Biochemist: How does an antibody grip a surface where acidic and basic side chains crowd around a few nonpolar spots? That is the problem posed by this (S)-ureidoglycine aminohydrolase cupin domain-containing protein from unclassified Spirochaetota.

The target sequence is: MDRISVEKLNRGEREVKGIDTWDIWEKEPSEFDWSYVDEEHCYIIEGLARIETADGTVEIKKGDYVVFPVGLKCKWKVIKRIKKYFRFE

The starting antibody Fv is: VH: EVQLVESGGGLVQPGGSLRLSCVASGFEKGKSETNWVRQAPGKGLEWLSYISGIRNDTYYADSVKGRFTISRDNAKNSMYLQMNSLRAEDTAVYYCVRYRVTLRIDGSLDEEASWGQGTLVTVSS VL: DIVMTQSPLSLPVTPGEPASISCRSSQSLLSNGYNSLDWYLQKPGQSPQLLIYLASNRASGVPDRFSGSGSGTDFTLKISRVEAEDVGVYYCMQDLLPETFGQGTRLEIK

Modelled complex:
């Protein structure tokens, strides 16, 4: 996977993945650069962010299951205070 | 077989509070999302809130956010809905709902849903 | 929020005849190959009970005269031969957070 993946998960999918056992990350509105040395899987619980990449901007929000690929370089723009479950692979 | 029993409904004045209880039998403790759903007399179903199975993260519909609080006591196999600042439009039958999902060996999902019998809340002067 | 729209809202049926209920969502309910749509029946005086999950799977104990189909945004519940015990209100529901219900279809014997 070379690009950010954004999907929805139904109740069964959330339970099978066990996403509510993952680590939590929260961030107030802000901007920062990030480089992914590992693949991140996350589920957005609250908020809104825009992720700027070389290939364009991806919006992520409440209810999105997001995969950030290894090697991705991006700018995070947190628009509304965000909370997500996450894990690295 | 899984059964859910709600209690705690009744008549309350506007501005008042009630605490609803939901007791489960036959459920294993842990990993189920548990929800509250209500139905005003003669109306359809309205989702109100849920609590996640493990971490106890909570979500609320805008209509009740700030006034209602969902919680769980796994030792008692119970879930609660604390309702404060009640309004006439909160008059409804309140249901607790639990879902159980099993991943089968062939990769398909098997789902069950358990609804309680409901408990009536009437908010009236 | 995903809006769920049912049609018809009232469905009088003669016993023994088929019935069909439509549910349309404002957004696709497709999620990793799953159509994330459930059907419930609320019989008179009872709490809702699950009939169909993931668009087409019958819940435990549900007679095979009930079937679900559809994909994406358009879904159908069919009853091949309506029986008197099938009267009640049918709801579609999606669980791509937050959970939302259709407005309901009242099935009655005429």

Structural biologist: It has to match those charges while displacing the water around them. All structures and binding effects here are predictions and may be mistaken. Antibody residues carry HC or LC for heavy or light chain, numbered sequentially along each, and unprefixed residues belong to the target. Each design builds on the baseline, the best so far.

Biochemist: What happens with HC N56F and LC S36L?

Structural biologist: HC Asn56 has no stable target contact, while LC Ser36 in CDR-L1 hydrogen-bonds to Asn10. The pair is predicted to be damaging. No reliable binding geometry emerges. Leucine cannot make that hydrogen bond, but either edit could be responsible.

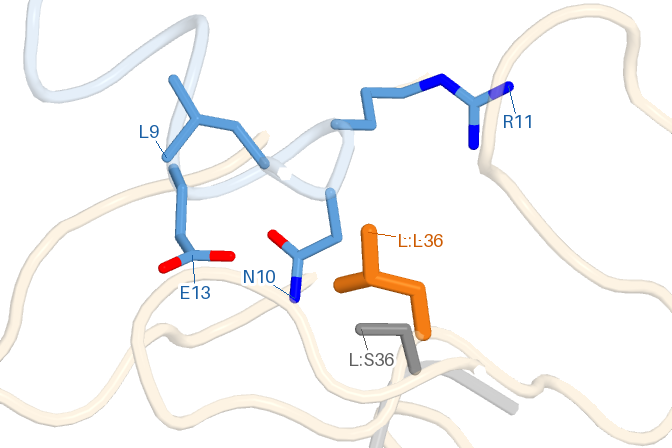
LC S36L, overlaid on the earlier pose near Leu9, Asn10, Arg11 and Glu13, with the old side chain gray, the new one orange and target residues blue. Here and below, any dashes link polar atoms that lie close in one sampled model; the text follows the consensus of the predictions, so the two can differ.

Biochemist: And HC S52T with HC L109P?

Structural biologist: HC Ser52 in CDR-H2 rests against Asp20, and HC Leu109 in CDR-H3 against helical Gly12. This design is predicted to be tolerated, leaving the baseline unchanged. Threonine keeps its contact and proline does not. New contacts elsewhere, including LC Leu97 against Tyr43, may compensate.

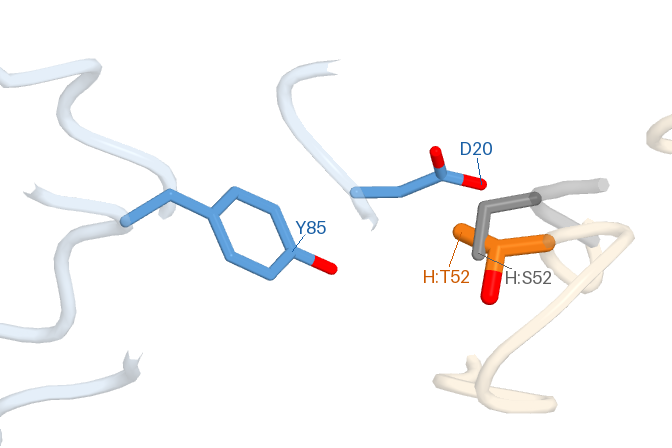
HC S52T beside Asp20 and Tyr85.

Biochemist: What about LC S31F and LC D95E?

Structural biologist: LC Ser31 hydrogen-bonds to Glu13 and the Lys8 backbone, while LC Asp95 in CDR-L3 forms a salt bridge with Arg11. Together the edits are predicted to be damaging. The complex cannot be modelled confidently, though lost hydrogen bonds or a displaced carboxylate are plausible causes.

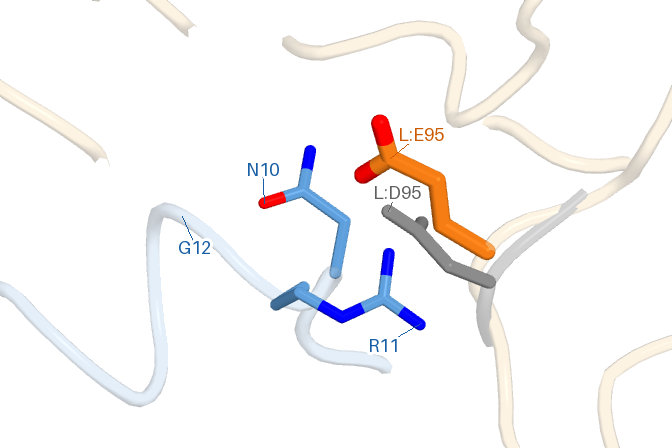
LC D95E, overlaid on the earlier pose near Asn10, Arg11 and Gly12.

Biochemist: How do HC I54Y and HC R55N fare?

Structural biologist: HC Ile54 touches Asp20 and Thr21. HC Arg55 hydrogen-bonds to the Asp20 and Trp22 backbones and lies against Ile24 and Tyr85. The combination is predicted to be tolerated, without gain. Tyrosine bonds to the Glu15 backbone and asparagine retains Tyr85. New bonds to Lys62 and Gly63 may offset HC Asp57 losing Lys83 and Tyr85.

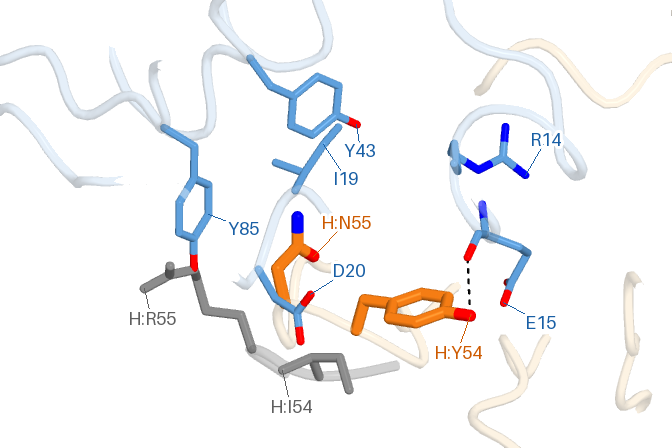
HC I54Y and HC R55N near Glu15, Asp20 and Tyr85, with the old binder overlaid on the new pose.

Biochemist: What does LC L54M do?

Structural biologist: LC Leu54 in CDR-L2 only grazes Asn10. Methionine is predicted to be damaging. There is no dependable pose, and so faint an original contact does not explain the loss.

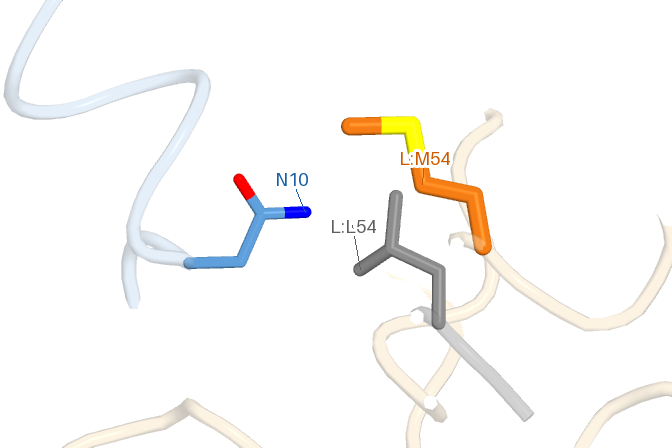
LC L54M beside Asn10.

Biochemist: And HC Y59D?

Structural biologist: HC Tyr59 in CDR-H2 lies against Ile45 and Lys62. The edit is predicted to be advantageous and enters the baseline. Aspartate forms a salt bridge with Lys62, which apparently outweighs both the lost ring packing and repulsion from nearby Glu46.

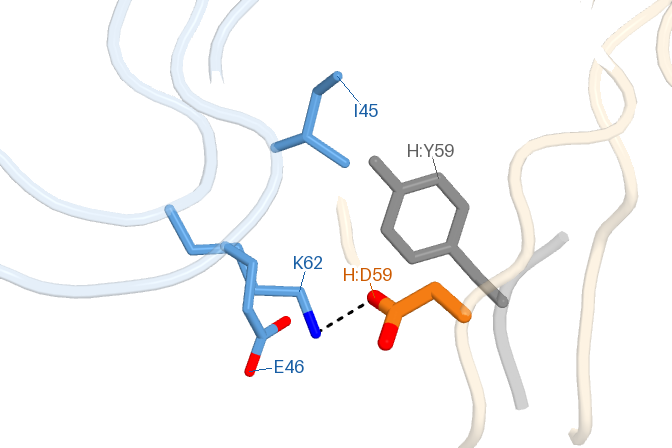
HC Y59D among Ile45, Glu46 and Lys62.

Biochemist: What comes of HC I54R with LC L96Y?

Structural biologist: HC Ile54 touches Thr21 and has a backbone hydrogen bond to Asp20, while LC Leu96 spans Lys8, Leu9 and Asn10. These edits are predicted to be tolerated, so the baseline stands. Both replacements preserve those contacts, which may be why little changes.

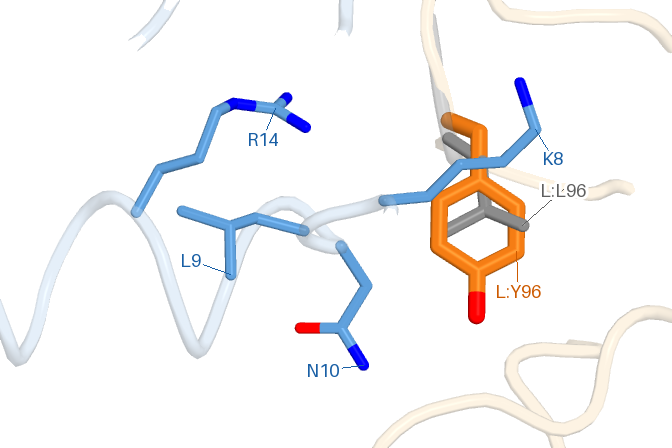
LC L96Y near Lys8, Leu9, Asn10 and Arg14.

Biochemist: What about HC S52R and HC G53A?

Structural biologist: In this baseline, HC Ser52 brushes Asp20 and Tyr85, and HC Gly53 scarcely reaches Asp20. The pair is predicted to be advantageous, and both carry forward. Arginine makes a salt bridge with Asp20 despite nearby Arg14, while alanine remains marginal. The bridge, which neither serine nor threonine can offer, is the likely reason, although the edits are not separated.

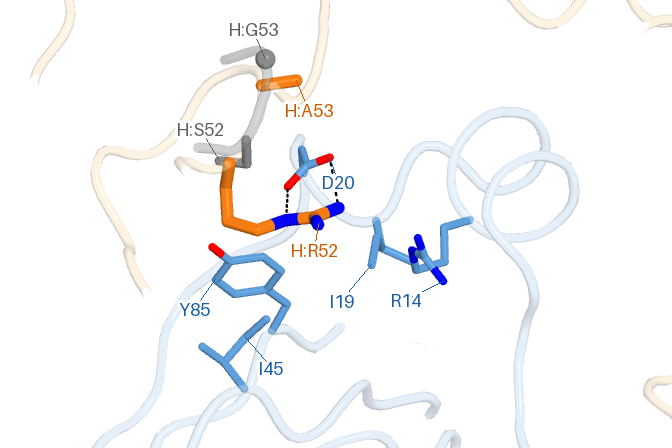
HC S52R and HC G53A near Arg14, Asp20 and Tyr85.

Biochemist: And HC L109F with LC L96W?

Structural biologist: HC Leu109 touches only Gly12, and LC Leu96 still spans Lys8 through Asn10. Predicted to be advantageous, this design becomes the baseline. Phenylalanine covers Gly12, Glu13 and Val16, whereas tryptophan keeps only Lys8. Glycine leaves an open patch on a helix that a flat ring could cover well, but either edit may supply the gain.

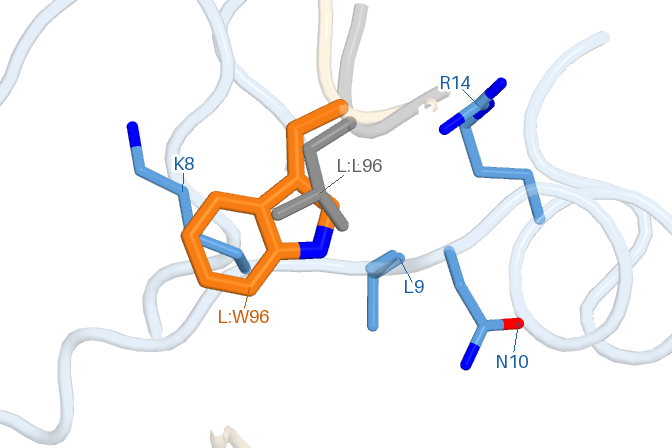
LC L96W near Lys8, Leu9, Asn10 and Arg14.

Biochemist: What does HC I54K do alone?

Structural biologist: HC Ile54 now rests on Asp20. Lysine is predicted to be damaging here. It settles against Thr21 without pairing with Asp20, and salt bridges vanish between HC Arg52 and Asp20 and between HC Glu33 and Arg14. The cost may lie in disturbing these other contacts.

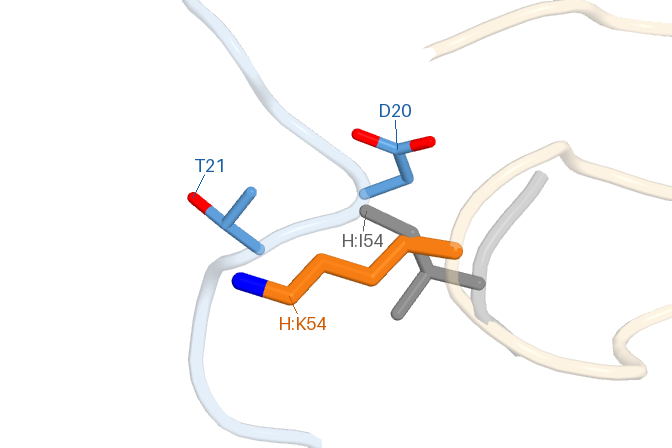
HC I54K beside Asp20 and Thr21.

Biochemist: And HC I54K together with HC N56G?

Structural biologist: HC Ile54 contacts Asp20, and HC Asn56 has no lasting target partner. This too is predicted to be damaging. Lysine only skims Asp20 and Thr21, glycine adds no contact, and HC Glu33 again loses its bridge to Arg14. Looser packing may contribute.

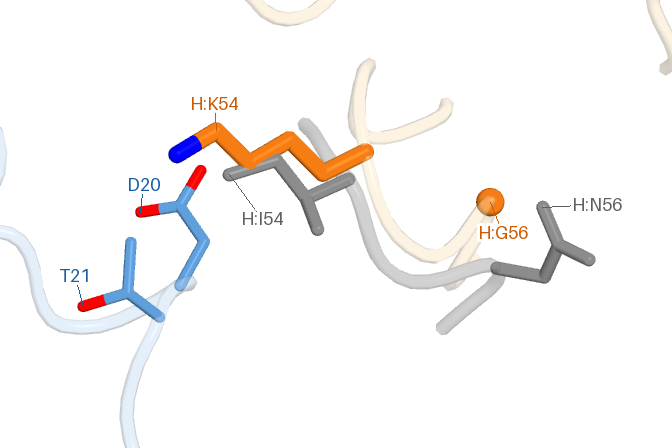
HC I54K and HC N56G near Asp20 and Thr21.

Biochemist: How about HC D57H and HC Y99F?

Structural biologist: HC Asp57 forms a salt bridge with Lys83 and a hydrogen bond with Tyr85, while HC Tyr99 lies against Arg11. The design is predicted to be severely damaging and yields no trustworthy pose. Removing the acid is a suspect, yet its contacts also disappear in the tolerated HC I54Y and HC R55N design. Histidine's bulk or the missing tyrosine hydroxyl could therefore matter too.

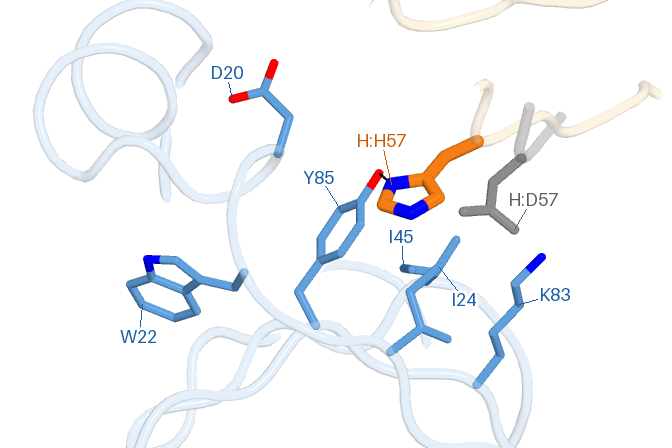
HC D57H near Ile24, Ile45, Lys83 and Tyr85.

Biochemist: What happens with HC K29I and HC I54K?

Structural biologist: HC Lys29 in CDR-H1 has no persistent target contact, and HC Ile54 meets Asp20. The prediction is that they are tolerated, and neither is kept. The new isoleucine finds no partner and lysine just reaches Thr21. The contacts do not explain why this fares better than lysine alone.

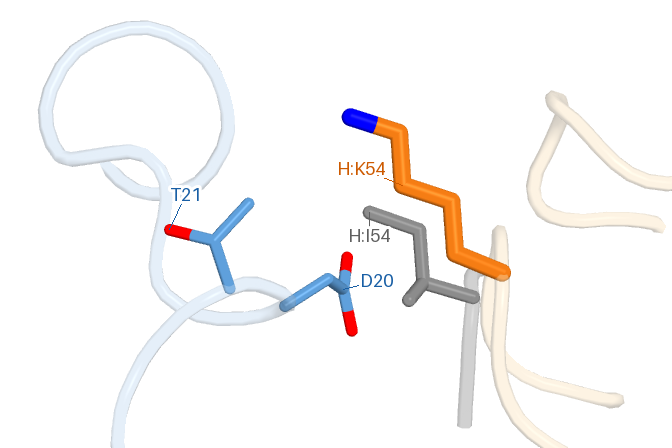
HC I54K near Asp20 and Thr21.

Biochemist: And HC K29I with HC E111F?

Structural biologist: HC Lys29 is again unengaged, and HC Glu111 in CDR-H3 grazes Gly12. This pairing is predicted to be advantageous, and both edits join the baseline. Phenylalanine packs against Arg11 and Gly12, while LC Leu97 gains Lys62 and Gly63. Better coverage of the helix seems likely to help, though HC Ile29, still without a contact, could act indirectly.

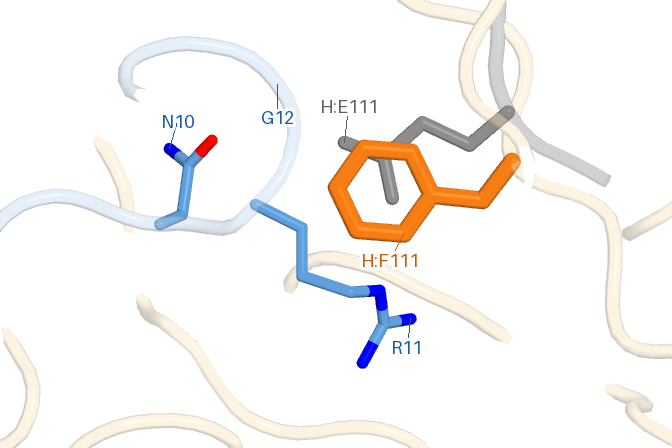
HC E111F beside Asn10, Arg11 and Gly12.

Biochemist: What about the reversions HC F109L and HC F111E?

Structural biologist: Between them, the rings cover Arg11, Gly12, Glu13 and Val16. Removing them is predicted to be damaging, so both stay. Leucine reaches only Gly12, and glutamate hardly does that. Since HC Ile29 and LC Trp96 remain, this supports the phenylalanines jointly, probably through their broader packing.

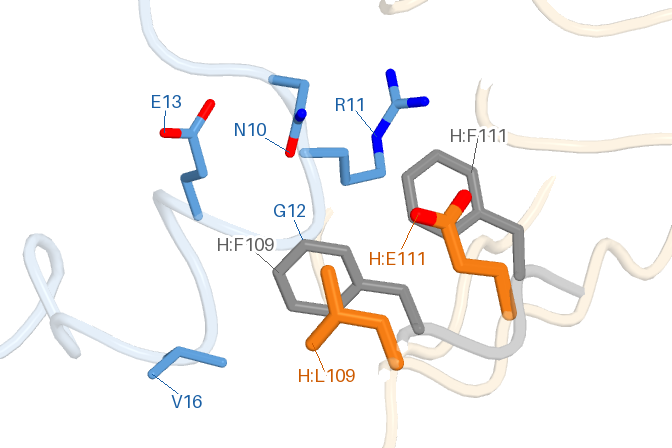
HC F109L and HC F111E near Arg11, Gly12, Glu13 and Val16.

Biochemist: How do HC I54K and HC N56G fare on this baseline?

Structural biologist: HC Ile54 still touches Asp20, and HC Asn56 remains free of the target. Here the pair is predicted to be tolerated, but it is not adopted. Lysine lies against Thr21, glycine stays unengaged, and HC Arg55 loses Ile24. The surrounding sequence seems to matter, for reasons the contacts leave unclear.

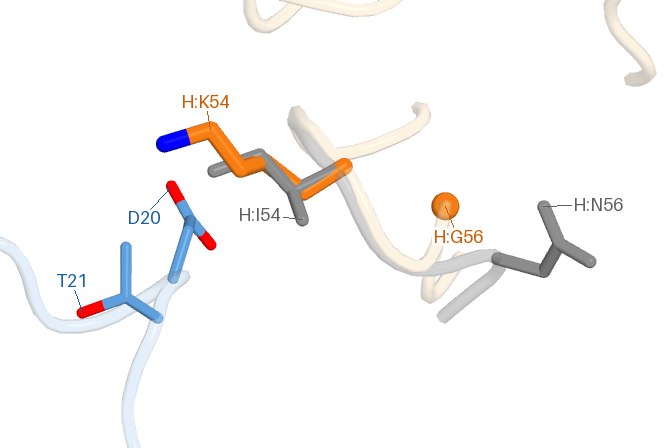
HC I54K and HC N56G beside Asp20 and Thr21.

Biochemist: And HC A53H with LC S31E?

Structural biologist: HC Ala53 now sits against Asp20, and LC Ser31 hydrogen-bonds to the Lys8 backbone. Their replacement is predicted to be severely damaging. Glutamate touches Lys8 without that bond and approaches the like-charged Glu7. Histidine scarcely meets Asp20, and HC Arg55 loses its Asp20 backbone bond and its packing with Ile24 and Tyr85. Repulsion and a crowded CDR-H2 may both contribute.

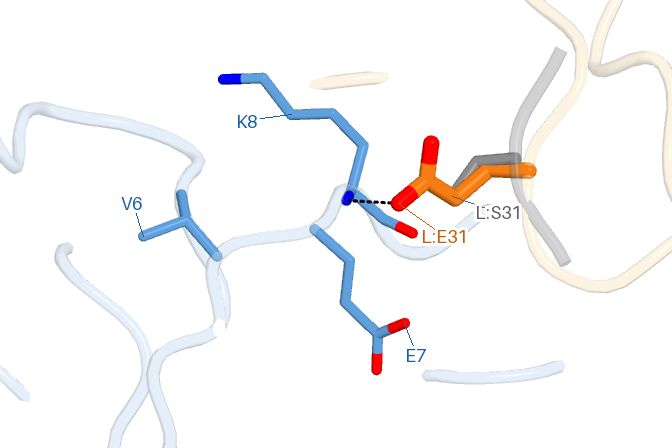
LC S31E near Val6, Glu7 and Lys8.

Biochemist: Which design is best overall?

Structural biologist: It carries HC K29I, HC S52R, HC G53A, HC Y59D, HC L109F, HC E111F and LC L96W. It is predicted to be far better than the start, with a confidently modelled interface.

Its sequence is: VH: EVQLVESGGGLVQPGGSLRLSCVASGFEIGKSETNWVRQAPGKGLEWLSYIRAIRNDTDYADSVKGRFTISRDNAKNSMYLQMNSLRAEDTAVYYCVRYRVTLRIDGSFDFEASWGQGTLVTVSS VL: DIVMTQSPLSLPVTPGEPASISCRSSQSLLSNGYNSLDWYLQKPGQSPQLLIYLASNRASGVPDRFSGSGSGTDFTLKISRVEAEDVGVYYCMQDWLPETFGQGTRLEIK

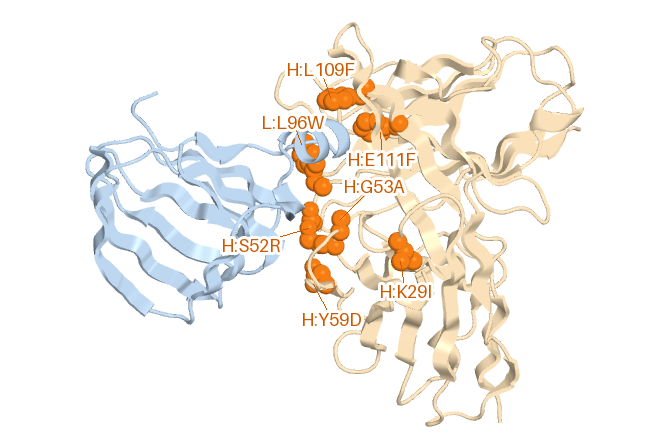
The whole final complex, with the target pale blue, the binder pale orange and side chains that differ from the start as orange spheres.

Biochemist: So what does this target want from a binder?

Structural biologist: The predictions favor complementary charges along CDR-H2: HC Arg52 for Asp20, HC Asp57 for Lys83 and HC Asp59 for Lys62, with only the last isolated by a single edit. HC Arg55 adds hydrogen bonds to the target backbone. Over the helix from Arg11 to Val16, they favor aromatic cover from HC Phe109 and HC Phe111. The light chain supplies a small hydrogen-bonding side chain at LC Ser31, an acid for Arg11 at LC Asp95, and bulk against Lys8 at LC Trp96.

They argue against LC L54M, and against HC I54K, which is neutral at best. Bulky or acidic replacements for LC Ser31, histidine in place of HC Ala53 or HC Asp57, and LC S36L, LC D95E, HC N56F and HC Y99F also warrant caution, although each appears only alongside another edit.